# A minibinder against a DUF4170 domain: the interface, edit by edit

A tryptophan on one of the target's helices presents its broad indole ring to the binder, amid a site built from helix, strand and loop. The target is a DUF4170 domain-containing protein from Rhodospirillales, possibly one domain of it, and the binder is a 71-residue helical miniprotein. All structures and outcomes here are model predictions, and experiments could disagree.

Target sequence: MAKKFYVVGGEYADTAFTTIAPGHKEERFGPFGEHEAHVCWRALTGKTVDNAMIRYFIRSDDEQGEDQWYVVGGEYADTDFDVIAAGKTLEVHGPFERQLAMNTWRELTGKTVDNAMVRYDLCSADELPARQGK

Starting binder: NNIFEELFNEGTEIAKKELSPKQLEKFKKLFYKTMSKKMKRSYVKYLTRDELREMFYFEMIKDVKLILKNQ

The predicted pose of the binder on its target:
């Protein structure tokens, strides 16, 4: 399938452009083809040349961990949905591409709609160790 | 309005049709807590608006069922 690109950014608090300024939000535009992303980036950059703390960056799908998604959950002990019920285990499904992870989440959630203590959530590879207790 | 408030309010209006005023207040606390935790996850920035709405909808359905069962 064709590689997808995004333009992300906004007004930053720091000159390394790592932290969005308080009171502002990260903007994200896409998905685009590669050329379309460059056109978008140029337009946004041109509109904001007067504010040097506003920056935009082109990112691709592989920089967004497209094959590093999981669906995690199961039957929880209480309504905080943090601790799996006694005698049950945390289910971990994956790794998936993003769309397959979302479809898997839909399917698991729909199949278990009649048990409100069963919950599923998407999970990035970076967050997975925390969901498993580290 | 941010996307969280929009989708939270949409879900709450649907849930309102199934719940008494007292139940609705318990629901709103649960739903807000649940979705606030979800919206802090790193994956959220990669979801479309429609995918987020779907997530809010299914979590709302389960939260309503939980509130009704506990009454």
């Amino acid at each position: 399938m064709a590689k997808k690109f995004y333009v992300v950014g906004g007004e930053y608090a720091d000159t390394a452009f790592t932290t969005i300024a308080p009171g502002h939000k990260e903007e994200r535009f896409g998905p685009f083809g590669e050329h379309e992303a460059h056109v978008c980036w140029r337009a946004l950059t041109g509109k904001t040349v007067d504010n040097a703390m506003i920056r935009y960056f082109i990112r691709s799908d592989d920089e967004q961990g497209e094959d590093q998604w999981y669906v995690v959950g199961g039957e929880y002990a209480d309504t905080d949905f943090d601790v799996i019920a006694a005698g049950k285990t945390l289910e971990v499904h994956g790794p998936f591409e993003r769309q397959l992870a979302m479809n898997t989440w839909r399917e698991l959630t729909g199949k278990t709609v009649d048990n409100a203590m069963v919950r599923y959530d998407l999970c990035s590879a970076d967050e997975l160790p925390a969901r498993q207790g580290k | 309005n941010n996307i969280f408030e929009e989708l939270f309010n949409e879900g709450t209006e649907i849930a309102k049709k199934e719940l008494s005023p007292k139940q609705l207040e318990k629901f709103k606390k649960l739903f807000y807590k649940t979705m606030s935790k979800k919206m802090k996850r790193s994956y959220v920035k990669y979801l479309t608006r429609d995918e987020l709405r779907e997530m809010f909808y299914f979590e709302m359905i389960k939260d309503v069922k939980l509130i009704l069962k506990n009454q």

That tryptophan, target Trp105, lay against helix 4 of the starting binder. Binder helix 3 met target Trp69 and Leu122, while the lysines of helix 2 reached target Asp80, Asp82 and Asp121. Each step edited the parent sequence, meaning the best binder up to that point.

## The edges of the interface

Step 1 was L30Y/E59D/L66F. Binder Leu30 had grazed target Thr79 and Phe81, Glu59 had paired with target Arg119, and Leu66 had rested on target Ala116 and Met117. In this variant, the predicted interaction was preserved, and the parent sequence stayed. Tyr30 and Phe66 both reached target Thr79, and the shorter Asp59 kept its salt bridge, but binder Lys38 lost its bridge to target Asp121. Gains and losses may have cancelled.

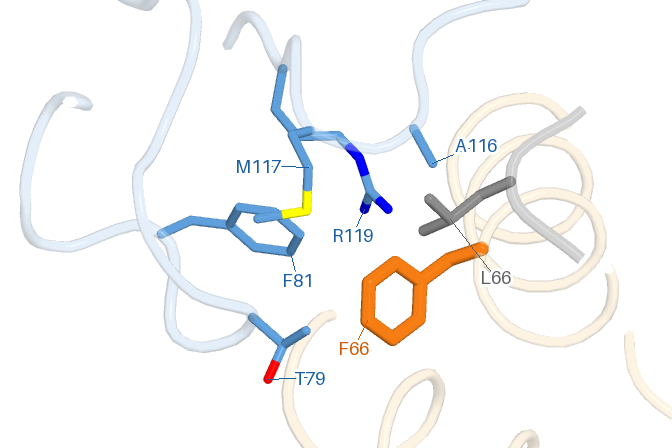
L66F near target Thr79, Ala116 and Met117, with the old side chain gray, the new one orange and target residues blue. Each close-up shows one of several predicted models, with close polar atoms joined by dashes; the discussion ignores those that don't recur across predictions.

Step 2 introduced R41W. Binder Arg41, in a loop, had formed a salt bridge with target Asp121 while lying close to the like charge of target Arg131. What followed was steady predicted binding, so the edit was dropped. Trp41 lay against target Asp121, Glu127 and Arg131. Removing an attraction and a repulsion together was probably an even trade.

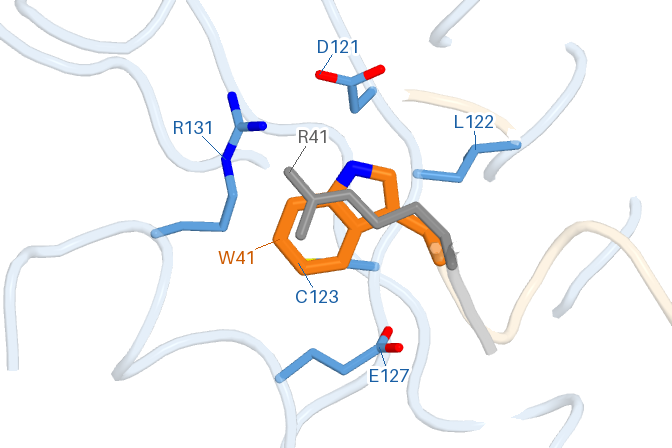
R41W beside target Asp121, Glu127 and Arg131.

Step 3 combined K37G/Y46W/F58V. Binder Lys37 had bonded to the backbone of target Asp80 and paired with Asp82, Tyr46 had leaned on target Trp69, and Phe58 had covered target Trp105 and Thr109. The modelled interface was plausibly as stable as before, and nothing was kept. Gly37 made no lasting contact, whereas Trp46 added target Glu63 and a backbone hydrogen bond to target Arg98, perhaps compensating. Val58 still touched both of its partners.

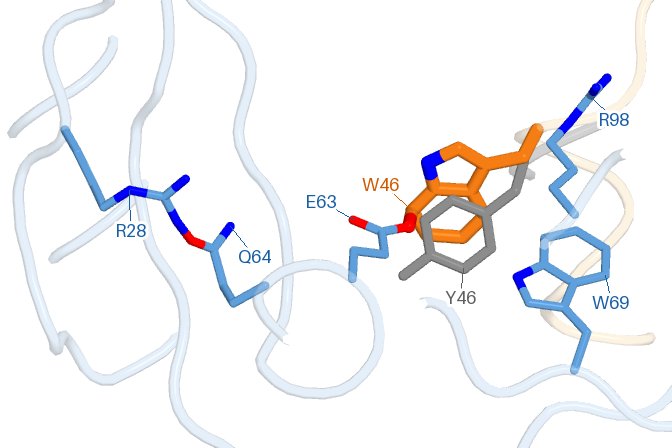
Y46W with target Glu63, Trp69 and Arg98.

## The patches at target Trp69 and Val113

Step 4 was Y43F. Binder Tyr43, in helix 3, had packed against target Trp69, Asp121 and Leu122 and hydrogen-bonded to Asp121. Following this edit, the target was predicted to be bound better, and the variant became the parent sequence. Phe43 kept Trp69 and Leu122 but no longer touched Asp121. A hydroxyl is costly to strip of water, so its hydrogen bond may have earned little beside these nonpolar side chains.

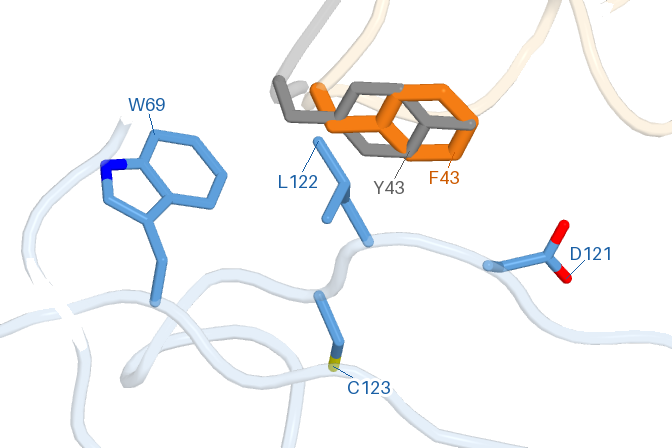
Y43F among target Trp69, Asp121 and Leu122.

Step 5 tested F43W, enlarging the ring that sat on target Trp69 and Leu122. The predicted verdict was a loss, and Phe43 stayed. Trp43 found no additional partners, and neighbouring binder Ser42 lost a backbone hydrogen bond to target Glu127. The bulkier indole may have nudged helix 3 out of position.

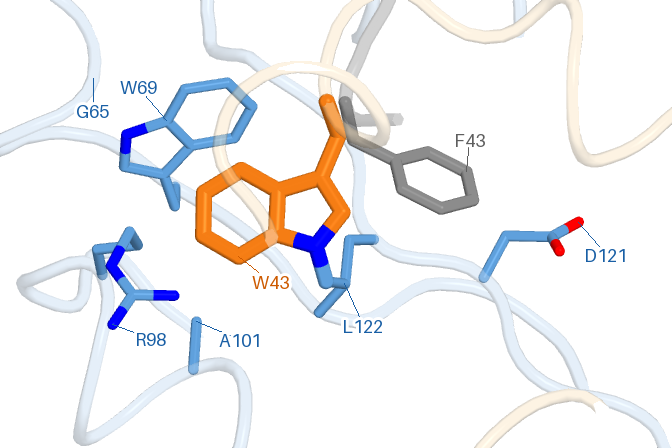
F43W against target Trp69 and Leu122.

Step 6 was L30F/Y57K/K62L. Binder Leu30 had touched target Thr79, and Tyr57 had no regular partner. Binder Lys62 had hydrogen-bonded to target Thr112 and the Val118 backbone while lying along Val113, Ala116 and Arg119. In this variant, the predicted interaction was strengthened, and all three edits were carried forward.

Phe30 covered target Thr79 and Phe81, Lys57 stayed off the target, and binder Lys33 lost a hydrogen bond to the target Thr79 backbone. Leu62 kept the lysine's packing without its hydrogen bonds. A neutral side chain plausibly suited a greasy patch next to an arginine, though no edit was tested separately.

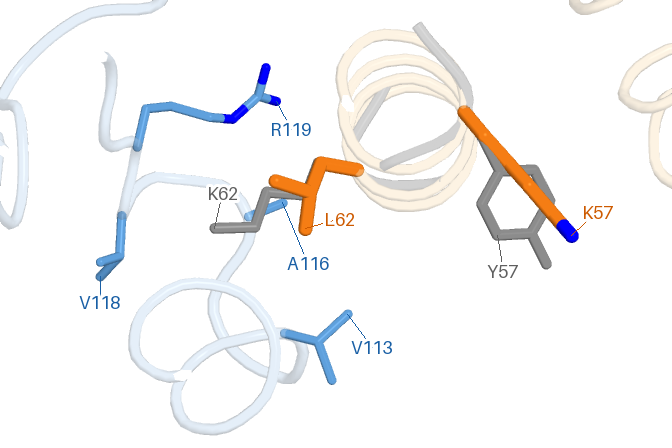
K62L and Y57K, with the old binder laid onto the new pose, and target Val113, Ala116, Val118 and Arg119.

## The loop before helix 4 and its neighbours

Step 7 introduced L47E. Binder Leu47, in the loop between helices 3 and 4, had packed against target Leu122. The result was far looser predicted binding, and the edit was discarded. Glu47 only brushed target Arg98, Met102 and Leu122, and binder Arg41 lost a salt bridge to target Glu127. A carboxylate probably fared badly in these largely nonpolar surroundings, and it formed no salt bridge with the nearby arginine.

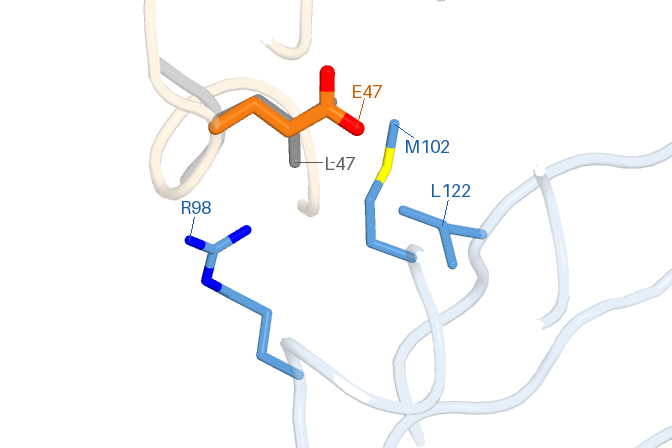
L47E near target Arg98, Met102 and Leu122.

Step 8 combined L47E/F58Y/V64I. Binder Leu47 had rested on target Leu122 and Phe58 on target Trp105 and Thr109, while Val64 had no consistent contact. The modelled interface was plausibly much less stable, and the parent sequence stood. The binder shifted, leaving Glu47 against target Arg98 and near the like charge of target Glu63, and binder Lys38, Arg41 and Ser42 lost polar contacts. Tyr58 kept the same partners and Ile64 had none. Given step 7, L47E was the likely cause.

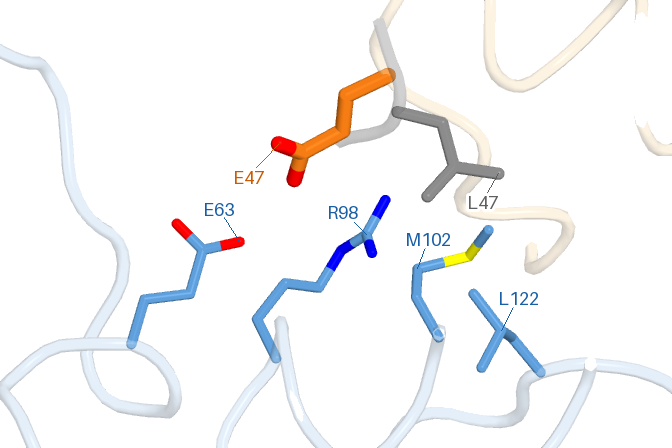
L47E with target Glu63, Arg98, Met102 and Leu122.

Step 9 was T48M/F58N. Binder Thr48 had made no sustained contact, and Phe58 had covered target Trp105 and Thr109. Following these edits, the target was predicted to be bound far worse, and neither was kept. The variant could not be placed reliably, so its contacts were unknown. Valine had been tolerated at position 58 in step 3, suggesting that asparagine's polarity mattered more than its size, although T48M could also have been responsible.

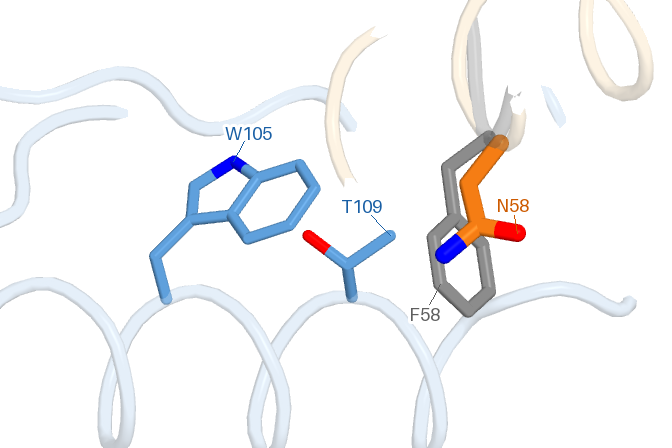
F58N, laid onto the earlier design's pose, beside target Trp105 and Thr109.

Step 10 tested F43Y, returning the hydroxyl to the ring on target Trp69 and Leu122. The predicted verdict was neutral, and Phe43 remained. Tyr43 regained its hydrogen bond to target Asp121 and binder Ser42 gained one to target Ser124, while binder Lys38 and Arg41 each lost a polar contact. The advantage of phenylalanine in step 4 thus appeared to depend on the surrounding sequence.

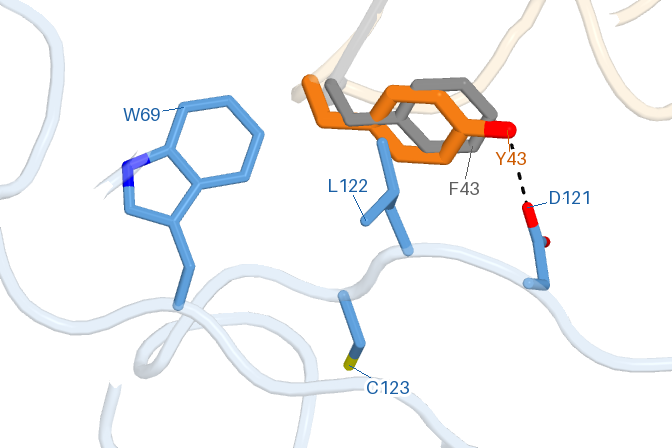
F43Y with target Trp69, Asp121 and Leu122.

## From the Asp121 strand across to Trp105

Step 11 was K33I/K38M/S42T. Binder Lys33 had paired with target Asp80, Lys38 had bonded to the target Tyr120 backbone, and Ser42 to target Glu127. In this variant, the predicted interaction was greatly weakened, and the edits were dropped. No dependable binding arrangement emerged. Isoleucine and methionine cannot reproduce lysine's polar bonds, so losing two anchors was a plausible cause, but the threonine's share was unresolved.

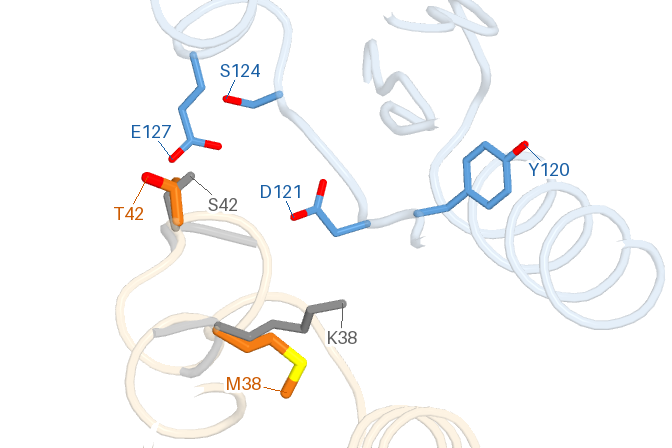
S42T and K38M, laid onto the earlier design's pose, near target Tyr120, Asp121, Ser124 and Glu127.

Step 12 introduced R41F/Y46V. Binder Arg41 had bridged to target Asp121 and Glu127 and bonded to the Leu122 backbone, still close to Arg131. Binder Tyr46 had leaned on target Trp69. The result was tighter predicted binding, and both edits entered the parent sequence.

Phe41 lay on target Asp121, Cys123 and Arg131. Val46 touched target Trp69 and Arg98, with a backbone hydrogen bond to the latter, and binder Phe43 now also reached target Arg98, Ala101 and Met102. The smaller valine may have let helix 3 settle closer while Phe41 removed a repulsion. Tryptophan at 41 had done that without benefit, however, and neither edit could be credited alone.

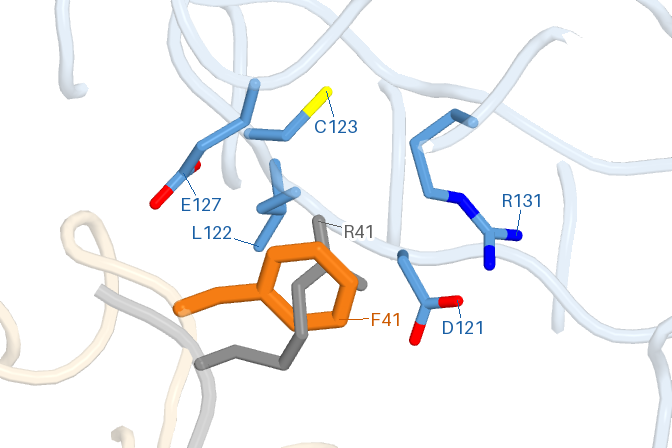
R41F beside target Asp121, Cys123 and Arg131.

Step 13 combined M39F/L47E/L68K. Binder Met39 and Leu68 had no regular target partners, and Leu47 by now only skimmed target Arg98 and Met102. The modelled interface was plausibly far less stable, so the parent sequence was retained. The binder's placement became uncertain. Earlier steps pointed to Glu47, though the other edits might have disturbed the binder's own packing.

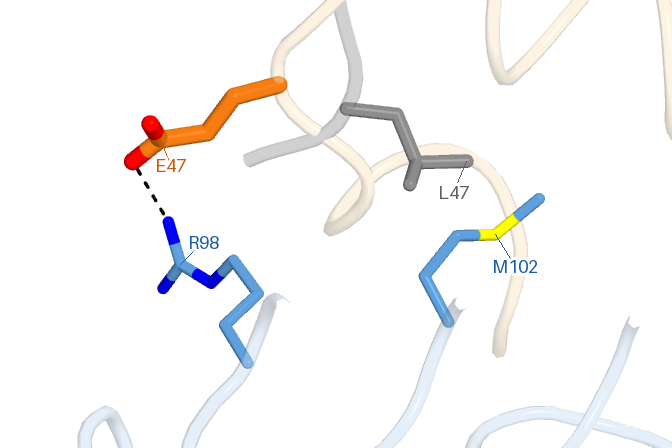
L47E near target Arg98 and Met102.

Step 14 was F41R/F58Y/D63T. Binder Phe41 had lain on target Asp121, Cys123 and Arg131, Phe58 on target Trp105 and Thr109, and Asp63 had paired with target Arg119. Following these edits, the target was predicted to be bound worse, and none was kept. Arg41 bridged to target Glu127 but again sat near Arg131, Thr63 hardly reached target Arg119, and binder Lys37 and Lys38 lost polar bonds. Tyr58 held its contacts, making the two charge changes the likelier causes.

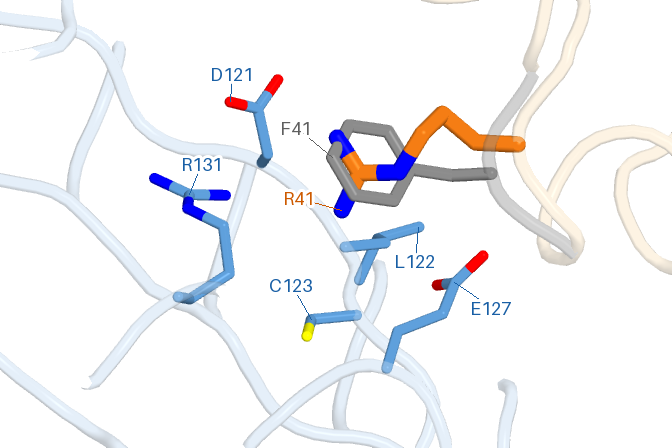
F41R with target Asp121, Glu127 and Arg131.

Step 15 tested L47E alone, where the leucine lightly touched target Arg98 and Met102. The predicted verdict was a large loss, and Leu47 stayed. The variant had no trustworthy position on the target. Such slight contacts did not explain so large an effect. The leucine may have supported the binder's loop, or the site may have been hostile to a negative charge.

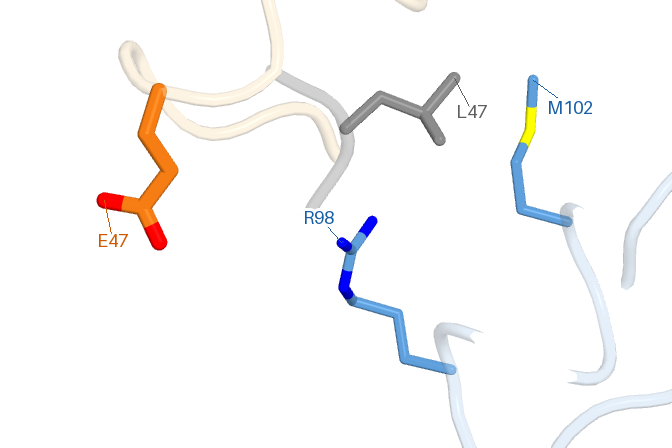
L47E, laid onto the earlier design's pose, with target Arg98 and Met102.

Step 16 was L7F/K17E/F58Y. Binder Leu7 and Lys17, in helix 1, had no lasting target contact, and Phe58 had covered target Trp105 and Thr109. In this variant, the predicted interaction was strengthened, and all three edits were kept. Tyr58 had the same partners, while Phe7 and Glu17 stayed off the target. The contacts did not explain the gain or single out an edit.

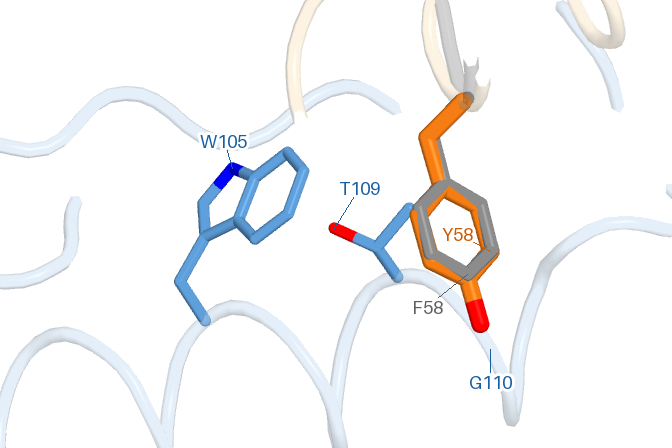
F58Y against target Trp105, Thr109 and Gly110.

## The interface as a whole

The step 16 variant was the best overall, with a confidently modelled interface and far better predicted binding than the start. It carried L7F/K17E/L30F/R41F/Y43F/Y46V/Y57K/F58Y/K62L.

Final binder: NNIFEEFFNEGTEIAKEELSPKQLEKFKKFFYKTMSKKMKFSFVKVLTRDELREMFKYEMILDVKLILKNQ

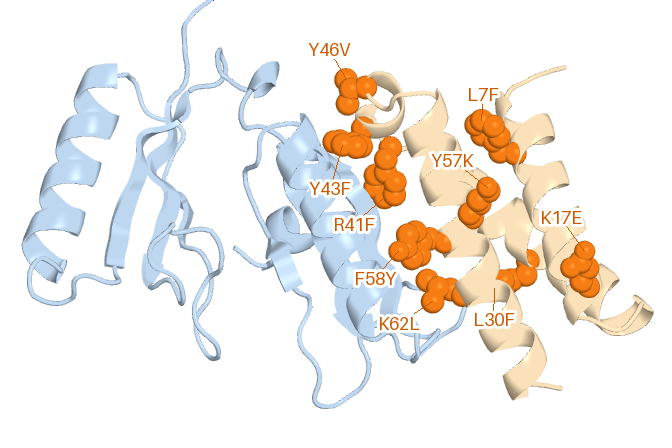
The whole final complex, with the target pale blue, the binder pale orange and side chains that differ from the start as orange spheres.

The predictions favor nonpolar packing held in place by polar anchors. Binder position 43 suits phenylalanine, or possibly tyrosine, against target Trp69 and Leu122. Position 58 suits an aromatic ring on target Trp105 and Thr109, though valine was tolerated. Phe30 with Leu62, and Phe41 with Val46, were favored within groups of edits, so their individual worth is uncertain.

Around these, the predictions favor keeping binder Lys33 and Lys38 toward target Asp80 and the Tyr120 backbone, Ser42 toward target Glu127, and acids at 59 and 63 facing target Arg119. Position 47 is best left as leucine, since every variant with glutamate there had far worse predicted binding. Tryptophan at 43 is also best avoided, as, on weaker evidence, are asparagine at 58 and replacing both anchoring lysines with nonpolar residues.